# Substitutions in a minibinder against a Caballeronia sensor kinase

The starting design was a 92-residue minibinder that lay against its target, a periplasmic sensor hybrid histidine kinase from Caballeronia, using its first and second helices. All structures and binding effects described here were computed, and none was measured.

Target sequence: MHDLHGVSVLLVEDESSIAMLMEDMLELLGCNVADCASTLEDACARAQSGSFDVAILDVNLGGHPVYPAAAILREREIPFVFSTGYGHGGVSNEYQGVTILAKPFAMVDLERAVISALASRR

Starting design: SPEEIGAAVEMNRMTVNMLVARGKREPGKVLNALRDFIKKHRELKEEVRRERRESRDEDDRRFYQEQIEELEELERRLAKAEAEAEAAIAAQ

Predicted structure:
């Protein structure tokens, strides 16, 4: 079993109740939620200047794709996971190969996604 | 589709469980999230009702009906949690 204790996470999610749920799940896994952004503008700002090990990015932030924030993280070589709405793979081909966490997910799915993203760091 | 609806209802169930628990622990922090989520929950319920009305498949219609019944129970739990959070704040 991989140890995620002390892994610092940027959480990008526009729905406050889902953000709270994911924060609780991440804390149970031993992660520290370093920051949470609910808008594309906030997500980009935190992606640019924040200090964290991995990000979880809701692909659709109130109708705005998260890709500008993803581009910043990729340039910084910070691993990330896309969180997607149920039943579609609406992630741009530009990000083919990025770990996807499809809603709904259990704790084990979240754990696996974070581990996968961290392992792809190179 | 039934898979998409099932997934959404499951996510809402997990969210309700979390909000109920947090509402007891930290009512002031969760009340706005509770109110916002109640609105989103009603939207999902209406979407599932629409899917049931448009479906021609009897197994799908039965599945959607089961989801609507669960969403109604979750809605009652949310309403109770909202009322309890409000009461706890007022008692401070």
């Amino acid at each position: 079993m991989h140890d995620l204790h002390g892994v610092s996470v940027l959480l990008v999610e526009d729905e406050s109740s889902i953000a709270m749920l994911m924060e609780d799940m991440l804390e149970l896994l031993g992660c520290n939620v370093a920051d949470c952004a609910s808008t594309l503008e906030d997500a980009c700002a935190r992606a640019q200047s924040g200090s964290f090990d991995v990000a979880i990015l809701d692909v659709n932030l109130g109708g705005h794709p998260v890709y500008p924030a993803a581009a910043i993280l990729r340039e910084r070589e910070i691993p990330f996971v896309f969180s997607t709405g149920y039943g579609h793979g609406g992630v741009s081909n530009e990000y083919q190969g990025v770990t996807i966490l499809a809603k709904p997910f259990a704790m084990v799915d979240l754990e696996r996604a974070v581990i996968s993203a961290l392992a792809s760091r190179r | 589709s039934p898979e998409e609806i099932g997934a959404a209802v499951e996510m809402n169930r997990m969210t309700v469980n979390m909000l109920v628990a947090r509402g007891k622990r930290e009512p002031g922090k969760v009340l706005n999230a509770l109110r916002d989520f109640i609105k989103k929950h009603r939207e999902l319920k209406e979407e599932v009702r629409r899917e049931r009305r448009e479906s021609r498949d009897e197994d799908d219609r039965r599945f959607y009906q089961e989801q609507i019944e669960e969403l109604e129970e979750l809605e009652r739990r949310l309403a109770k949690a909202e009322a309890e959070a409000e009461a706890a704040i007022a008692a401070q």

On binder helix 1, A7, E10 and M11 rested against the target loops carrying Y86 and K103 to F105. Binder M11, M14, T15 and M18 covered a target helix presenting S17, I18, M20 and L21, and binder R22 formed salt bridges with target E23 and D24. From helix 2, V30 and A33 met target M20, F37 met target S17, and K40 met target E15.

Each step altered the binder and was compared with the parent sequence, the best design up to that point.

## Step 1: R22M/V30F

With R22M/V30F, predicted binding was greatly reduced. Both original residues had touched target M20, and the variant could not be placed reliably. Methionine cannot form arginine's salt bridges, and phenylalanine needs more room than valine, so either substitution could have been responsible.

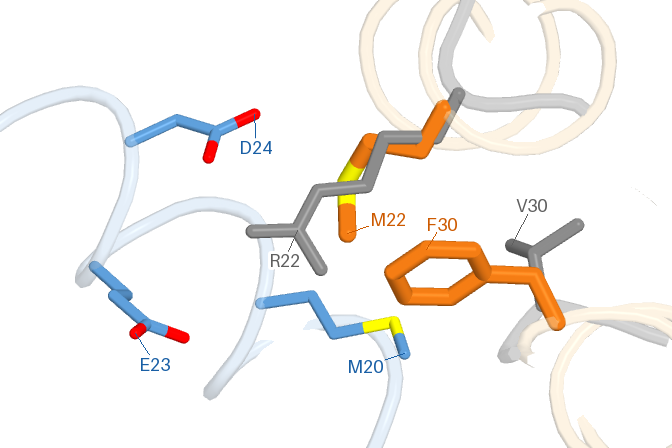
R22M/V30F laid onto the parent's pose near target M20, E23 and D24, with old side chains gray, new ones orange and target residues blue. Here and below, any dashes link polar atoms that lie close in one sampled model; only those that persist from model to model count as bonds in the text.

## Step 2: L19I/R22V

L19I/R22V was expected to hurt binding. On helix 1, L19 had only grazed target S17 and M20, while R22 had reached target E23 and D24. No dependable pose emerged. Besides removing a charge, the pair introduced beta-branched side chains, which suit helices less well, but their effects could not be separated.

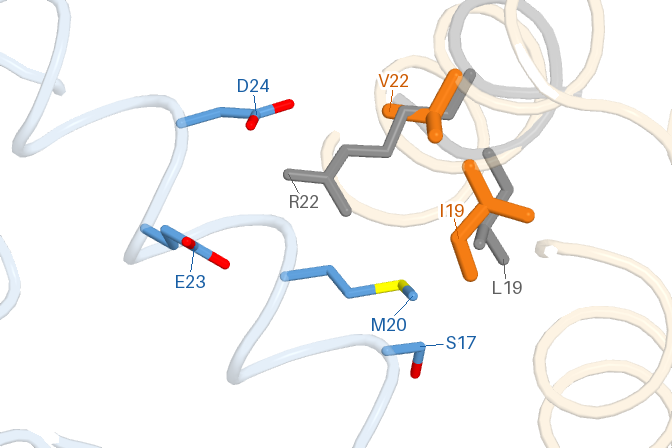
L19I/R22V laid onto the parent's pose beside target S17, M20, E23 and D24.

## Step 3: K40N

K40N left predicted binding essentially unchanged. The lysine on helix 2 had leaned against target E15, and asparagine hydrogen-bonded to it instead, while binder M14 lost touch with target L21. A neutral polar group apparently served about as well as a positive one.

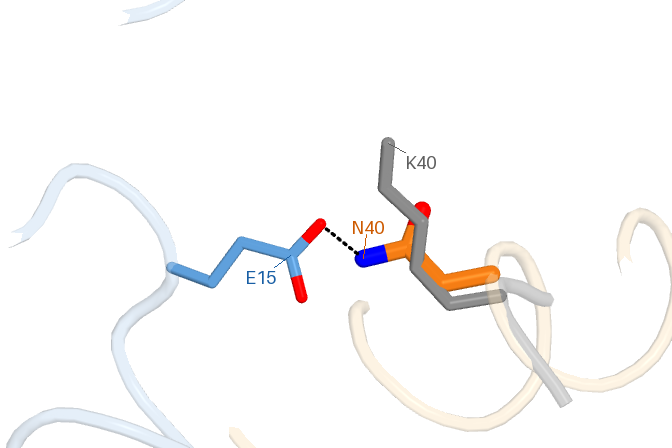
K40N next to target E15.

## Step 4: L19T

Predicted binding fell sharply with L19T, and the variant's placement was uncertain. Leucine's faint contact with target S17 and M20 hardly explained such a loss. It may have supported the binder's own fold, which a smaller, polar, beta-branched threonine would do less well.

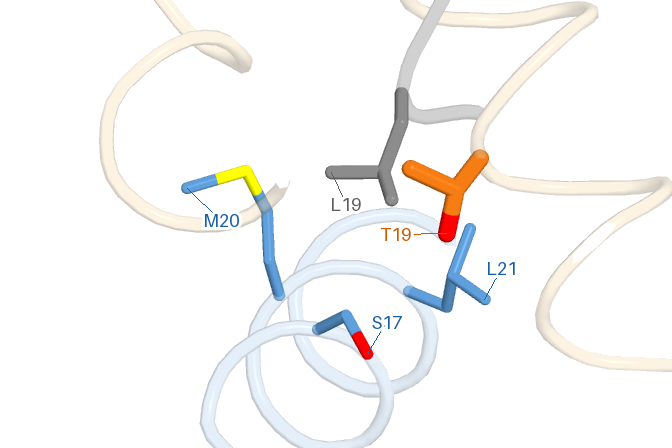
L19T with target S17, M20 and L21.

## Step 5: K40Y

Substituting K40Y reduced predicted binding. Lysine had sat against target E15, but the tyrosine variant had no trustworthy pose. Since asparagine had been tolerated, the bulky ring was a likelier cause than the lost charge.

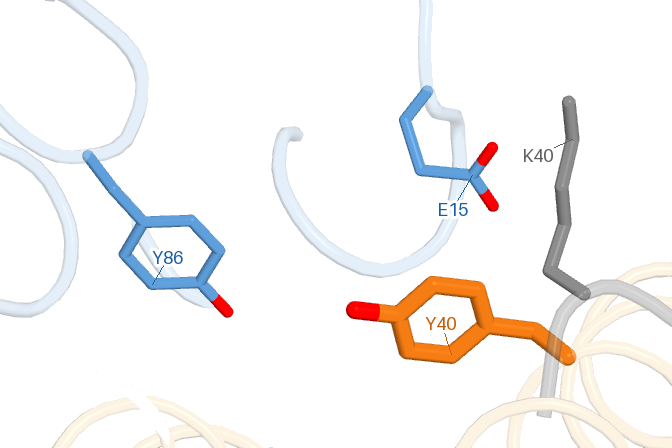
K40Y with target E15 and Y86.

## Step 6: F37A

F37A made no appreciable difference to predicted binding. The ring on helix 2 had rested on target S17, whereas alanine made no lasting contact, and binder T15 gained one with target I18. A large aromatic group seemed dispensable opposite this small serine.

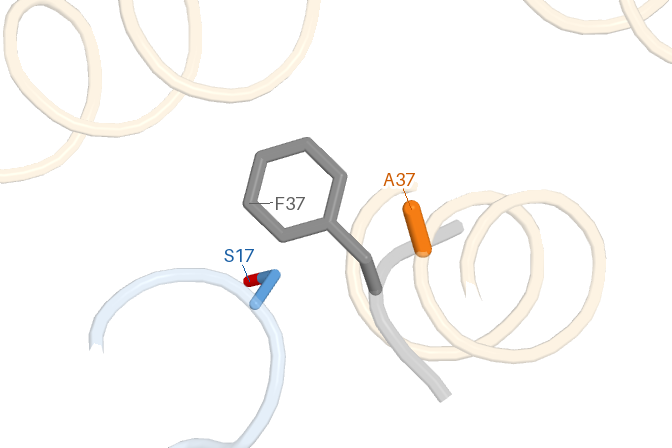
F37A opposite target S17.

## Step 7: A8I/M14F

The pair A8I/M14F was expected to hurt. On helix 1, A8 had brushed target Y86 and M14 had lain against target L21, but the variant's position was unresolved. Both replacements were bulkier and may have crowded the interface, though neither was tested alone.

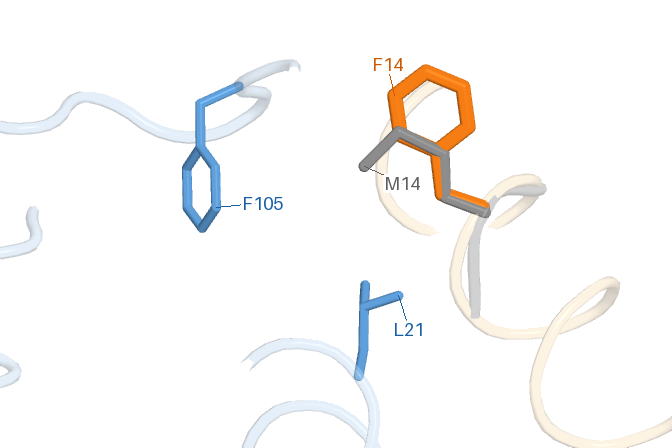
M14F, from the A8I/M14F variant, laid onto the parent's pose near target L21 and F105.

## Step 8: R22F

Under R22F, predicted binding was reduced, and no reliable pose was found. Phenylalanine could in principle cover target M20, as arginine had, but it offered nothing to the carboxylates of target E23 and D24. This single substitution suggested that nonpolar contact was not enough.

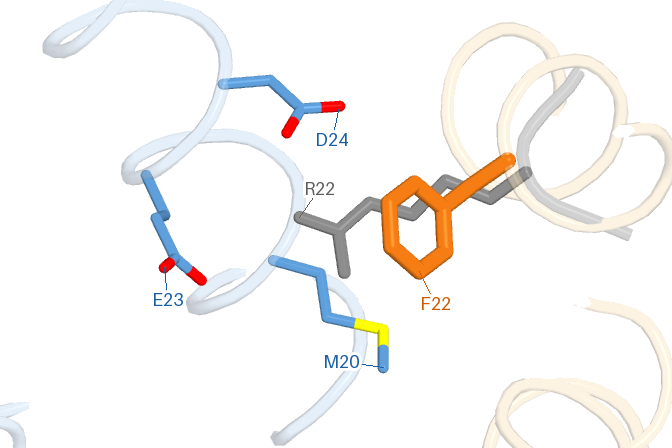
R22F laid onto the parent's pose by target M20, E23 and D24.

## Step 9: R22H

R22H lowered predicted binding and left the pose in doubt. Histidine is polar, but it is shorter than arginine and mostly uncharged at neutral pH, so it probably could not replace the salt bridges to target E23 and D24.

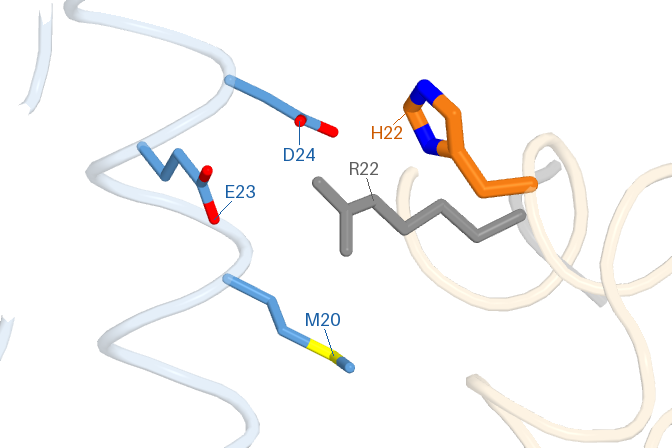
R22H laid onto the parent's pose facing target M20, E23 and D24.

## Step 10: A7Y/R22H

A7Y/R22H was expected to hurt badly, and the complex could not be modelled with confidence. The loss exceeded that of R22H alone, which pointed to an added cost from A7Y. Alanine had fitted against target Y86 and P104, where a tyrosine may have lacked room.

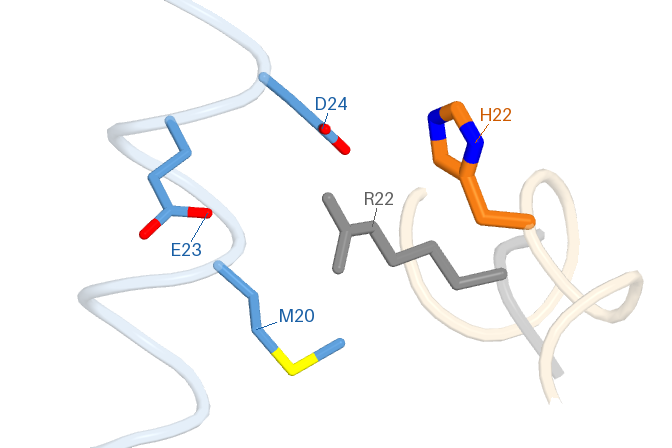
R22H, from the A7Y/R22H variant, with target M20, E23 and D24.

## Step 11: A33V/F37L

With A33V/F37L, predicted binding was greatly improved, and this variant became the parent sequence. On helix 2, A33 had touched only target M20, whereas valine also reached S16 and S17. Leucine kept phenylalanine's contact with target S17, and binder T15 gained contacts with target I18 and L21.

Growing one side chain while shrinking its neighbor a turn away may have seated both helices more snugly. Neither substitution was tried alone, so the credit belonged to the pair.

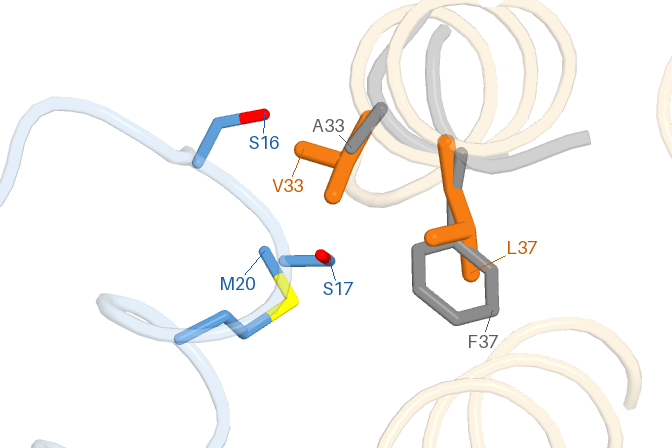
A33V/F37L against target S16, S17 and M20.

## Step 12: V33D

V33D cut predicted binding severely. Aspartate kept valine's contact with target M20 but lost S16 and S17. Binder T15 also left target L21, and binder L37 left target S17. New contacts, between binder L19 and target M20 and a salt bridge from binder K40 to target E15, did not compensate. Placing a charge against a nonpolar methionine, partly out of water, was probably costly.

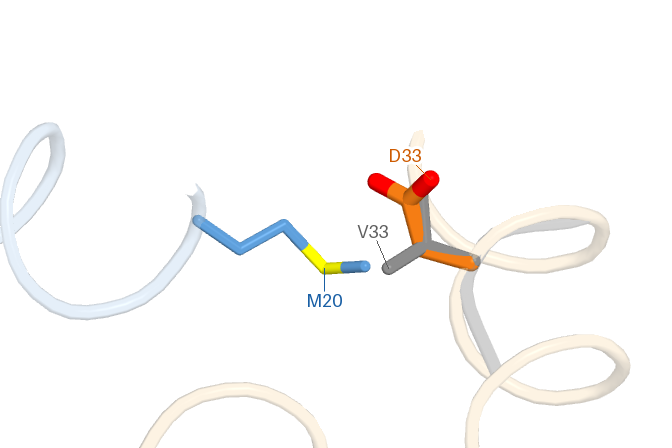
V33D beside target M20, with the parent binder laid onto the new pose.

## Step 13: E4D

Predicted binding was reduced by E4D. Near the start of helix 1, both acids touched target Y86, and binder A8 gained a contact with that ring, so the contacts did not explain the loss. Aspartate's weaker preference for helices was one possible cause.

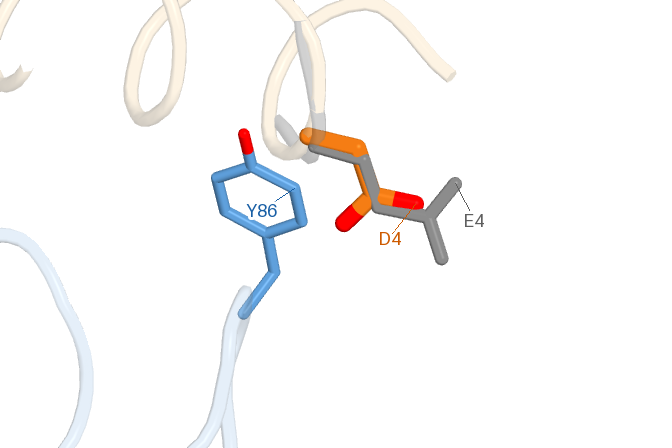
E4D alongside target Y86.

## Step 14: R22A

R22A brought a large reduction in predicted binding, with no credible pose. In this parent sequence, arginine had lain against target M20 and formed a salt bridge with target D24. Alanine could reach neither, which suggested that both length and charge mattered.

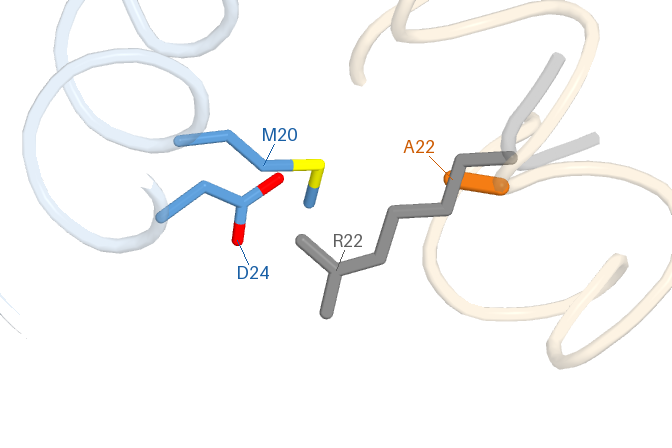
R22A laid onto the parent's pose near target M20 and D24.

## Step 15: E47A

After E47A, predicted binding stayed about the same. Neither side chain at this helix 2 position kept steady contact with the target, which probably explained the tolerance. The parent sequence was retained.

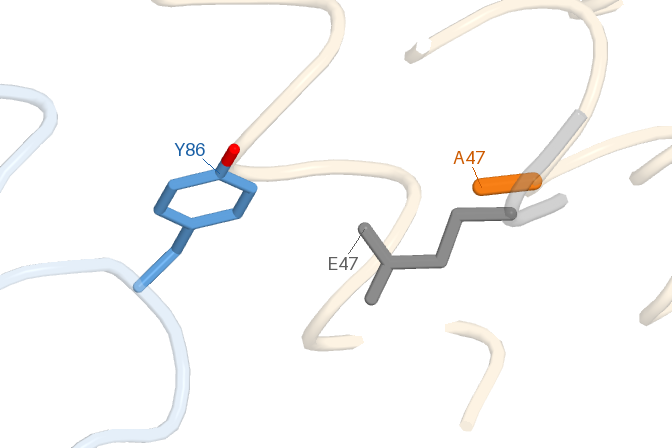
E47A shown with target Y86.

## Step 16: T15L

T15L improved predicted binding and was carried forward. Leucine on helix 1 touched the same target residues as threonine had: S17, I18 and L21. Meanwhile, binder M11 lost target K103 and F105, and binder M14 lost target L21. The gain therefore probably came from a better fit, since leucine offers more nonpolar surface to the target's aliphatic side chains and also favors a helix.

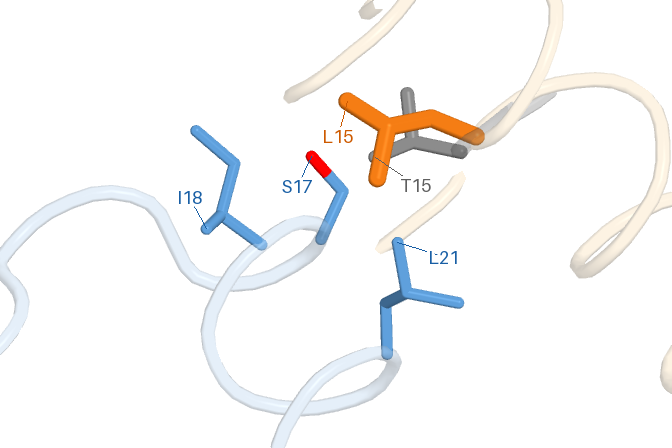
T15L against target S17, I18 and L21.

## Step 17: M18Y

M18Y was expected to help, and it was kept. Methionine on helix 1 had covered target M20 and L21. Tyrosine preserved those contacts, extended to target D24, and hydrogen-bonded to both D24 and the backbone of target M20. A ring tipped with a hydroxyl plausibly suited this boundary between nonpolar and acidic surface.

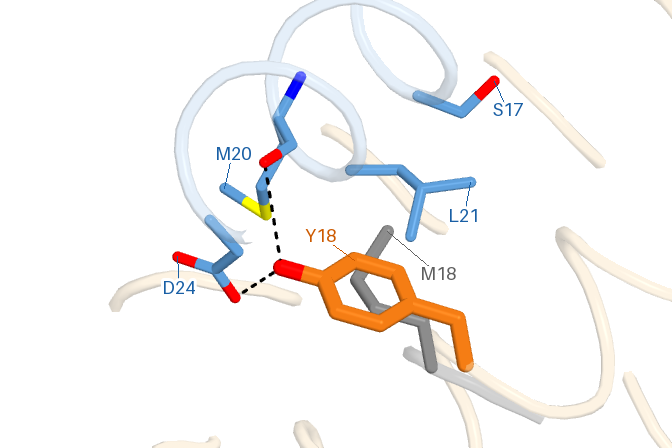
M18Y among target S17, M20, L21 and D24.

## The final design

The best design overall carried T15L/M18Y/A33V/F37L. Its predicted binding was greatly improved over the start, and its interface was modelled with confidence.

Final design: SPEEIGAAVEMNRMLVNYLVARGKREPGKVLNVLRDLIKKHRELKEEVRRERRESRDEDDRRFYQEQIEELEELERRLAKAEAEAEAAIAAQ

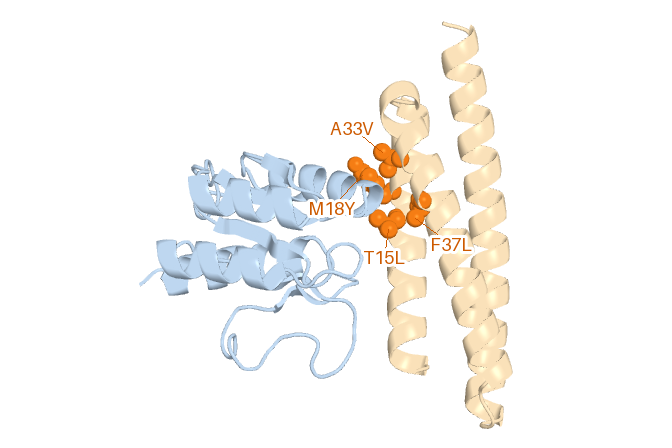
The whole final complex, with the target pale blue, the binder pale orange and side chains that differ from the start as orange spheres.

## What the predictions favored

The interface centered on the target helix running from S16 to D24. There the predictions favored leucine at binder position 15 against target I18 and L21, tyrosine at 18 for nonpolar contact and hydrogen bonds, and arginine at 22 to pair with target D24. On helix 2 they favored valine at 33 over target S16, S17 and M20, introduced together with leucine at 37, although that leucine was not among the final contacts.

Around this center, binder E3, E4 and A7 met target Y86, binder E10 and M11 met target P104, and binder D36 hydrogen-bonded to target S16. Binder positions 37, 40 and 47 each tolerated a smaller residue.

The predictions argued against replacing binder R22, and against aspartate at binder positions 4 or 33, threonine at 19 and tyrosine at 40. Added bulk at 7, 8, 14 or 30 was also suspect, but was seen only in paired substitutions.